# Fitting a nanobody to a copper chaperone

The binder covers a mostly helical surface, bordered by loops, where hydrophobic side chains lie among charged ones. This surface belongs to the target, the cytochrome c oxidase copper chaperone from Cunninghamellaceae.

Target sequence: MTDSVKTTSTHSGELPIGKDGKPLKPCCACPETKKVRDQCIFDKGEEHCQGLIDAHLKCMRDLGFKI

Starting nanobody: QVKLEESGGGLVQAGGSLRLSCAASGSISSILLMGWFRQAPGKEREFVADIIKLSGTTYYADSVKGRFTIYRDNYKNTVYLQMNSLKPEDTAVYYCNAVRLFDYEQYWGQGTQVTVSS

Structure prediction before any mutation:
């Protein structure tokens, strides 16, 4: 199960810029940590995926998302 | 749809304490974290503190470390900000914030005024 939602970020800050000069989107950034996070949540529920949830959040913050 | 209701703001003398509360309601099952930002007149909104729902991990802006404590009530999806040793520079509108897990969509309260008199 993939719980991806196509939404524009409502974050008040600016989106970080990718290597191609385009803004990164929260739905699509950090794809490796997102994939394993989403798979874990699908298989076990989010209560059992704390480490993977934290890892994806860390990846997003390291890219500059203001979350 | 997430609704955030803030309370606890007010006027206090320097050195005093206040406790802010933020209750989340609506579609709250997928909230990743809740926290607080503040905005003083003529300044940009700045991060104050947040807490991750599942892990309980907290983070604080350097300007409030040691004086402010964020915590949650596990039963009510309410987040608290205990503000001690308040200074006039803490005067601001304090906004509750929530971030959704999957898309990192953010939700904001309407803000509560904190005024610290010297």
């Amino acid at each position: 199960m993939t719980d991806s939602v196509k939404t524009t970020s409502t974050h008040s800050g600016e989106l970080p810029i990718g290597k191609d000069g385009k803004p990164l989107k929260p739905c699509c950034a950090c794809p490796e940590t997102k994939k394993v996070r989403d798979q874990c949540i699908f298989d076990k529920g989010e209560e059992h995926c704390q480490g993977l949830i934290d890892a994806h959040l860390k990846c997003m913050r390291d890219l500059g998302f203001k979350i | 749809q997430v609704k955030l209701e803030e309370s606890g703001g007010g006027l206090v003398q320097a050195g005093g304490s206040l406790r802010l509360s933020c209750a989340a309601s609506g579609s709250i099952s997928s909230i990743l974290l809740m926290g607080w930002f503040r905005q003083a007149p003529g300044k940009e909104r700045e991060f104050v503190a947040d807490i991750i729902k599942l892990s309980g991990t907290t983070y604080y802006a350097d300007s409030v470390k040691g004086r402010f404590t964020i915590y949650r009530d596990n039963y009510k999806n309410t987040v608290y900000l205990q503000m001690n040793s308040l200074k006039p520079e803490d005067t601001a509108v304090y906004y509750c914030n929530a971030v959704r897990l999957f898309d990192y969509e953010q939700y904001w309260g309407q803000g509560t005024q904190v005024t610290v008199s010297s």

Numbering is sequential along each chain rather than by an antibody scheme. All structures and binding changes here are computed, and none is confirmed by measurement. Each variant edits the template, the best nanobody so far.

## 1. L32N/S55Y

How does L32N/S55Y fare? It comes out far behind in the prediction. In the template, CDR1's L32 rests against target L57 and CDR2's S55 against target Q50. The variant cannot be placed reliably, so contacts do not explain the loss.

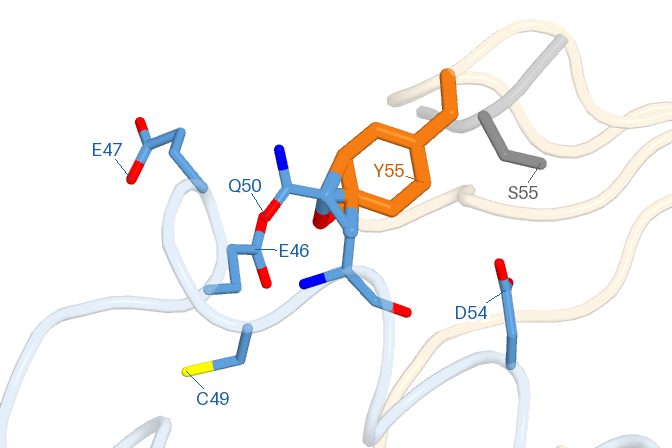
S55Y near target E46, E47 and Q50, with the old side chain gray, the new orange and target residues blue. These views use one predicted model apiece and draw its polar contacts as dashes; the description keeps to bonds found in a majority of the models.

## 2. L32F/L101Y

What if leucines become aromatics in L32F/L101Y? The calculation strongly disfavors it. Besides L32, this replaces CDR3's L101, which touches target R37, E46 and I53. The rings may be too bulky, but the binding geometry is uncertain and neither edit is isolated.

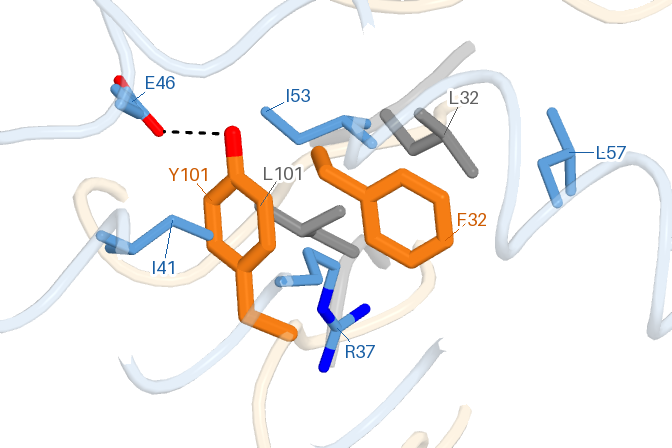
L32F/L101Y beside target R37, E46, I53 and L57.

## 3. K53R/Y104D

What does K53R/Y104D do? It is predicted to boost binding and becomes the template. In CDR2, K53 has no steady partner, whereas R53 forms a salt bridge with target E46. In CDR3, Y104 covers target H56, L57, M60 and I67; D104 instead pairs with target R37, hydrogen-bonds to H56 and touches P26.

Complementary charges plausibly help, but the binder also shifts, moving its L32 from target L57 to I53. Neither edit can take sole credit.

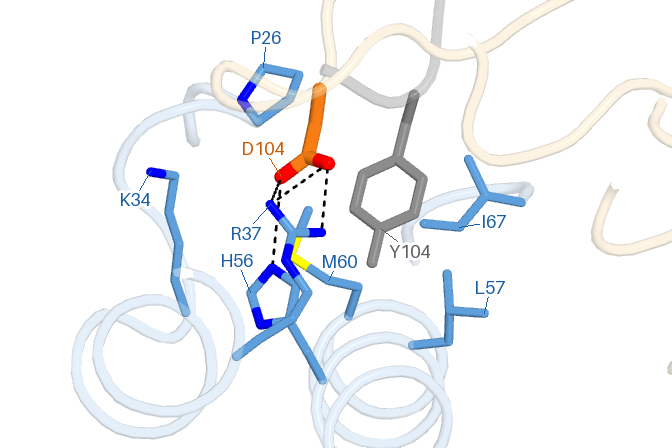
Y104D among target P26, R37, H56 and M60.

## 4. F102L

How does F102L in CDR3 compare? It is expected to be a weaker binder. F102 lies against target D38 and I41, with backbone hydrogen bonds to target K34 and R37. Leucine may cover this helix less well than a ring, though no dependable model shows it.

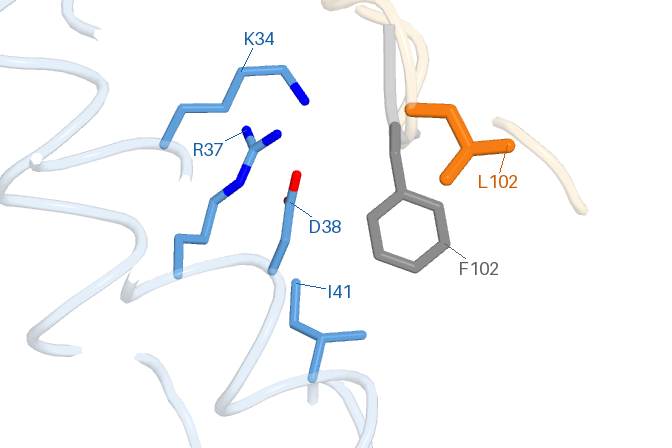
F102L beside target K34, R37, D38 and I41.

## 5. L54P

What follows from L54P in CDR2? The variant is inferior by the score. L54 leans on target E46, while the variant's placement is unresolved. Proline could sacrifice that contact or distort the loop by restricting its backbone.

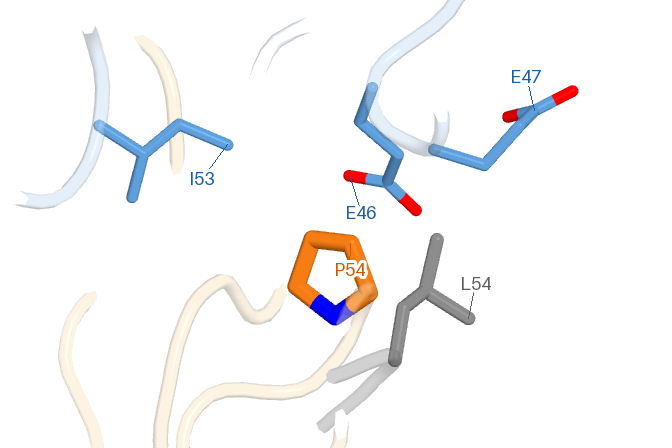
L54P near target E46, E47 and I53.

## 6. S55V/D104S

Where does S55V/D104S land? It comes out behind in the prediction. Valine lacks the hydroxyl of S55, which hydrogen-bonds to target Q50, and serine lacks the charge that D104 offers target R37. Either loss might matter, but the new contacts are uncertain.

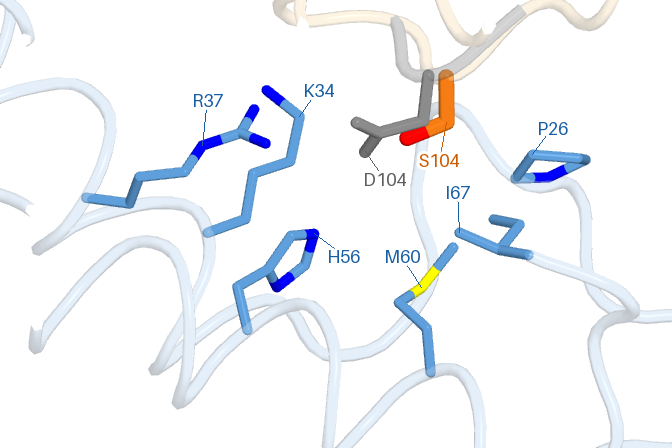
D104S near target P26, R37 and H56.

## 7. I52L

Does I52L in CDR2 make a difference? Predicted binding is about unchanged, and the template stays. I52 only grazes target Q50, I53 and L57, while leucine settles against target I53. Rearranging this hydrocarbon side chain seems to add little.

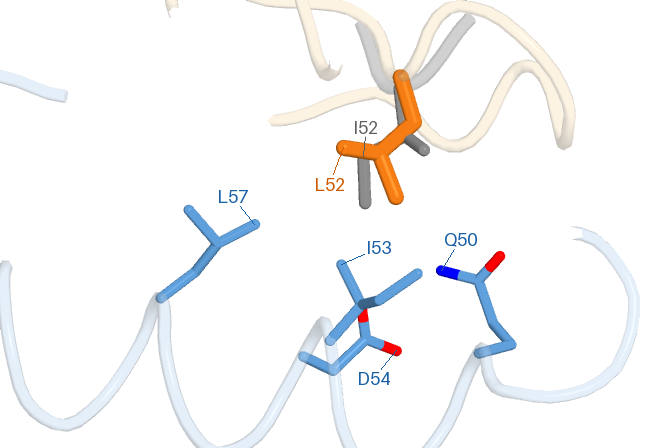
I52L facing target Q50, I53, D54 and L57.

## 8. D50R/D104Y

What happens with D50R/D104Y? The pair is predicted to diminish binding. It removes the salt bridges from binder D50 to target R61 and from binder D104 to target R37. The new arginine may also repel target R61, although there is no trustworthy structure to check.

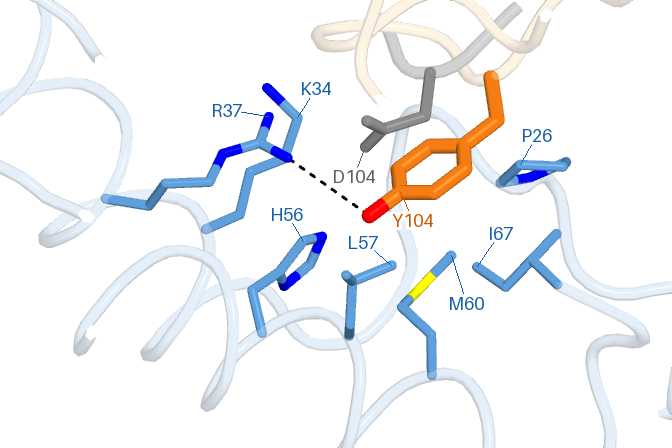
D104Y among target R37, H56, L57 and M60.

## 9. D104G

What if D104G removes the side chain altogether? The variant is expected to be a much weaker binder. Its placement is unclear, but glycine cannot reproduce aspartate's links to target R37 and H56, and it may also loosen CDR3.

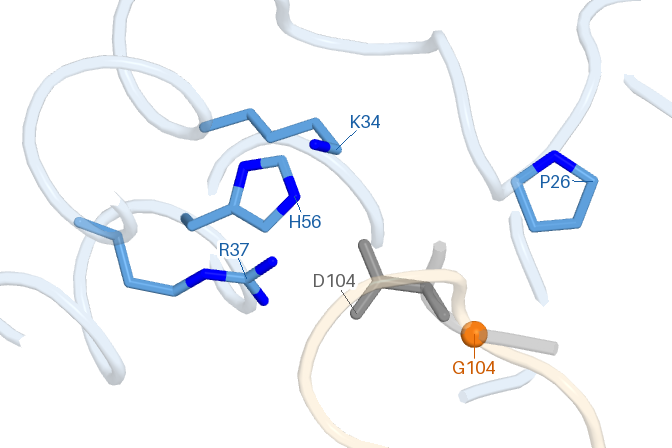
D104G near target P26, R37 and H56.

## 10. M34L/I52Q

How does M34L/I52Q perform? It comes out ahead in the prediction, and both edits enter the template. Where I52 merely brushes the surface, Q52 hydrogen-bonds to target Q50 and D54 and lies against L57. An amide can both donate and accept hydrogen bonds, which suits this polar spot. Binder position 34 has no steady contact before or after, so glutamine is the likelier contributor, though it is not tested alone.

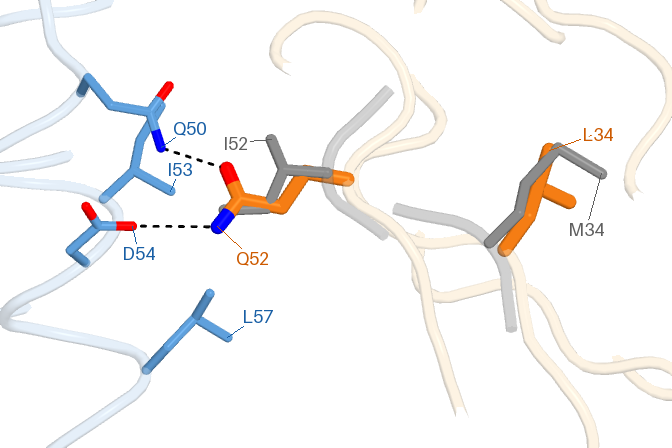
M34L/I52Q with target Q50, D54 and L57.

## 11. D50E

What comes of lengthening an acid with D50E? The calculation disfavors it. The salt bridge to target R61 survives, but binder Q52 loses contact with target L57. With charge conserved, side-chain length appears to matter.

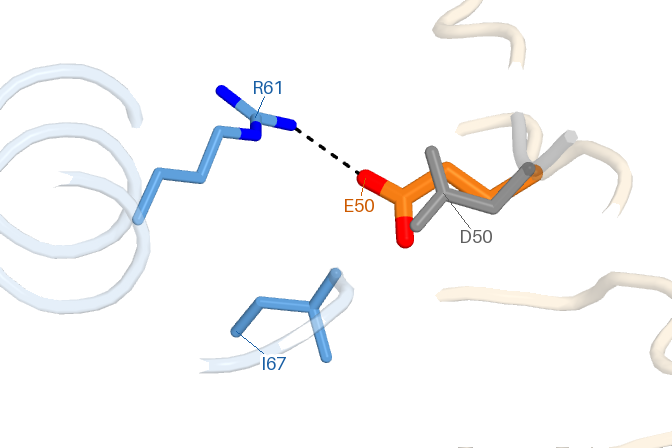
D50E beside target R61 and I67.

## 12. L32R/D103W

What is the effect of L32R/D103W? It is far inferior by the score. L32 touches target I53, and CDR3's D103 sits against target C27, sharing a backbone hydrogen bond. A charge near hydrophobic surface or a bulky ring could disturb the fit, but the modelled complex is too uncertain to tell.

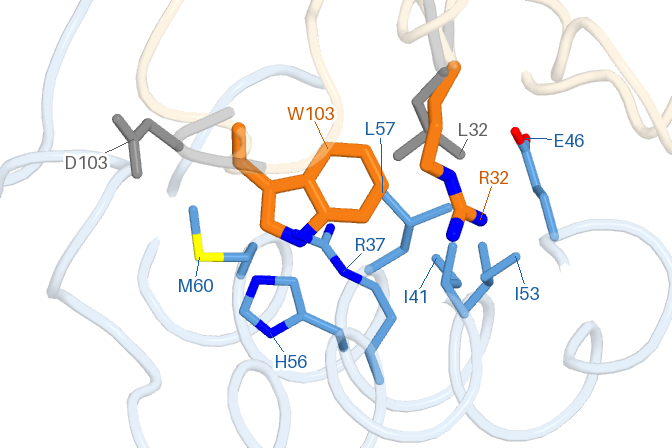
L32R/D103W laid onto the template's pose, near target R37, I53 and L57.

## 13. L32Y/Q52L

How does L32Y/Q52L compare? It finishes roughly level in the prediction and is not carried forward. Y32 keeps leucine's contact with target I53, reaches L57 and hydrogen-bonds to R37. L52, however, gives up glutamine's hydrogen bonds to target Q50 and D54. The gains and losses may cancel.

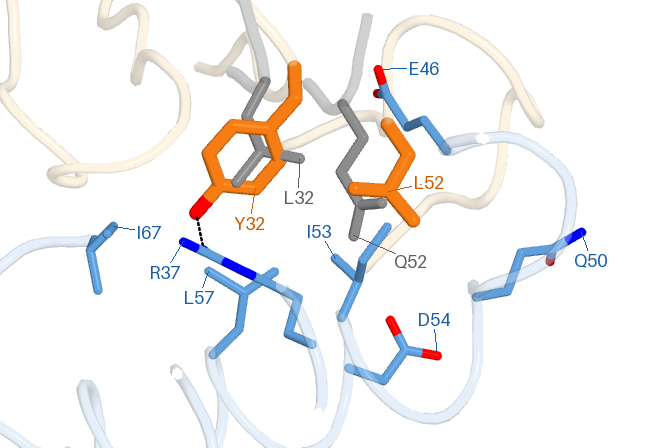
L32Y/Q52L facing target R37, Q50, I53, D54 and L57.

## 14. R53L/Y59D

What does R53L/Y59D bring? It is predicted to diminish binding sharply. L53 loses arginine's salt bridge to target E46. Y59 lies along target R61 and I67, whereas D59 hardly reaches R61 despite its complementary charge. The binder shifts, and its framework F47 leaves target K66 and I67. Either edit could be responsible.

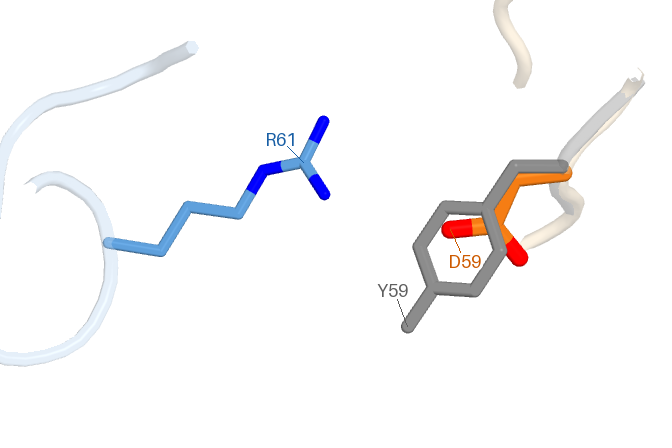
Y59D near target R61, with the old binder laid onto the new pose.

## 15. Q52N

What if Q52N shortens the amide side chain? The variant falls far behind in the prediction. Asparagine may be too short to reach target Q50 and D54 as glutamine does. Lost hydrogen bonds may not be the whole explanation, since leucine is tolerated here alongside L32Y, and no reliable geometry settles the matter.

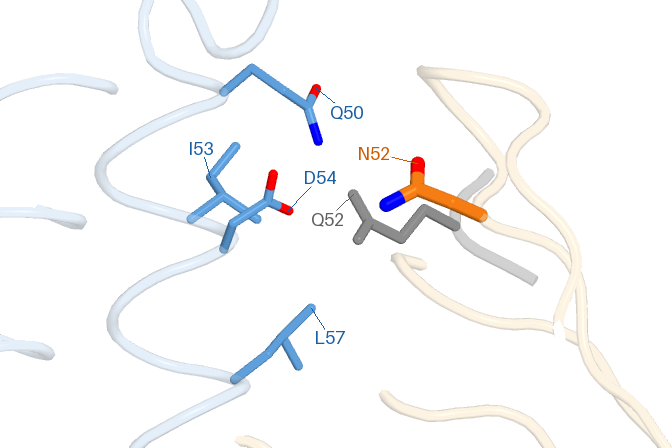
Q52N facing target Q50, D54 and L57.

## 16. S55V/D104V

How do the valines of S55V/D104V fare? They are disfavored by the calculation. V55 meets target Q50 more fully than serine does, while V104 trades aspartate's bonds to target R37 and H56 for contact with P26 and C27. The binder moves, and its R53 loses the salt bridge to target E46. These polar losses may outweigh the added packing.

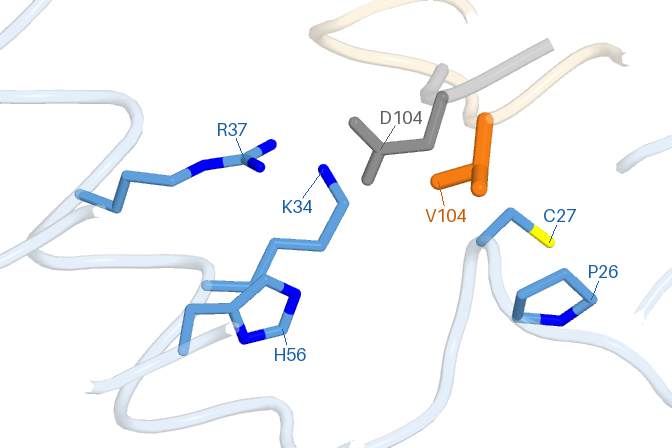
D104V near target P26, C27, R37 and H56.

## 17. L32Y/L101Q

What results from L32Y/L101Q? A weaker binder is expected. Y32 again adds contacts with target R37 and L57, and Q101 exchanges leucine's contact with target I41 for a hydrogen bond to E46. The binder shifts, pulling its F47 off target K66 and I67. Losing hydrophobic contact at binder position 101 may contribute, but that edit is not isolated.

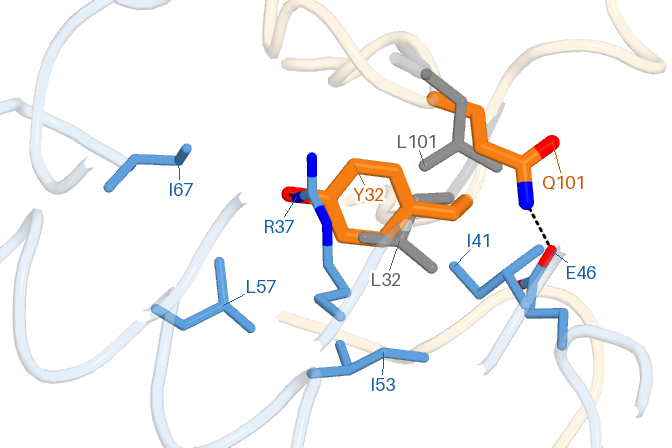
L32Y/L101Q near target R37, I41, E46 and L57, with the old binder laid onto the new pose.

## 18. D104F

What happens when D104F replaces an acid with a ring? The variant is superior by the score and becomes the template. Aspartate's salt bridge to target R37 and hydrogen bond to H56 give way to a ring nestled among target P26, H56, L57, M60 and I67. Binder L32 also regains target L57, and binder L101 recovers its backbone hydrogen bond to target R37. Covering this largely hydrophobic patch appears to be worth more than the polar bonds.

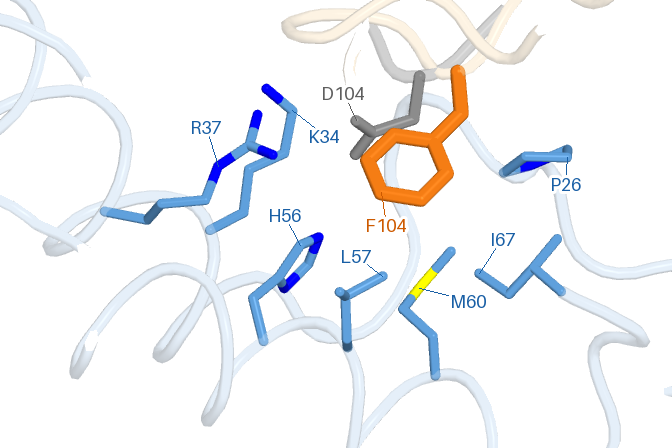
D104F among target P26, H56, L57, M60 and I67.

## 19. Q52Y/D103G

Where does Q52Y/D103G stand? The calculation heavily disfavors it. Q52 bonds to target Q50 and D54, while D103 only skims target P26 and C27. Tyrosine might crowd the helix and glycine might slacken CDR3, but the variant's own contacts cannot be established.

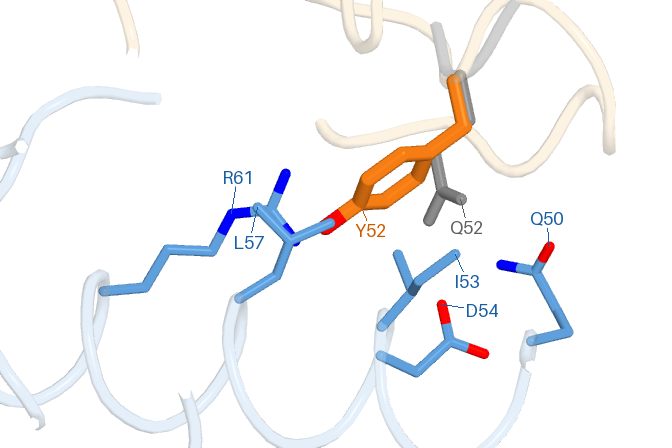
Q52Y laid onto the template's pose, near target Q50, D54 and L57.

## What this target wants

The best design is variant 18, which carries M34L/I52Q/K53R/Y104F relative to the start. It is expected to be a much stronger binder than the starting nanobody, and its interface is modelled with confidence.

Final sequence: QVKLEESGGGLVQAGGSLRLSCAASGSISSILLLGWFRQAPGKEREFVADIQRLSGTTYYADSVKGRFTIYRDNYKNTVYLQMNSLKPEDTAVYYCNAVRLFDFEQYWGQGTQVTVSS

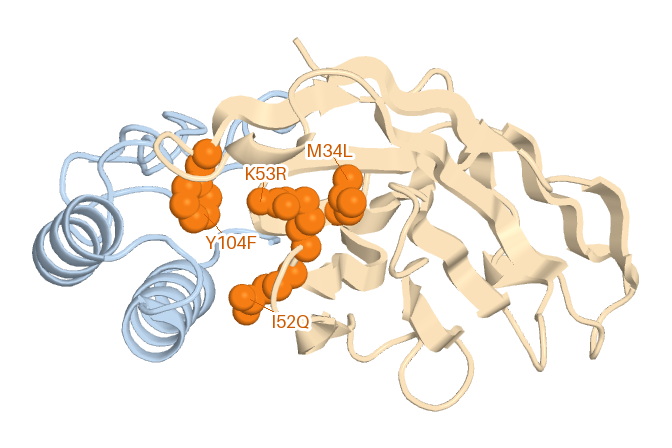
The final complex, with the target pale blue, the binder pale orange and the side chains of M34L/I52Q/K53R/Y104F as orange spheres.

In CDR3, the predictions favor hydrophobic side chains: phenylalanine at 104 over target L57, M60 and I67, and phenylalanine at 102 against target D38 and I41. The best design also retains L101 beside target I41, CDR1's L32 on target L57, and the aromatic F37, F47 and Y59 around target R61, K66 and I67.

In CDR2, they favor polar partners of suitable length: aspartate at 50 for target R61 and glutamine at 52 for target Q50 and D54. Arginine at 53 for target E46 also looks useful, although its evidence comes from paired edits.

The predictions argue against glycine at binder position 104, asparagine at 52, leucine at 102, proline at 54 and glutamate at 50, each disfavored as a single edit. Even a substitution that preserves charge or functional group can diminish predicted binding when its reach changes.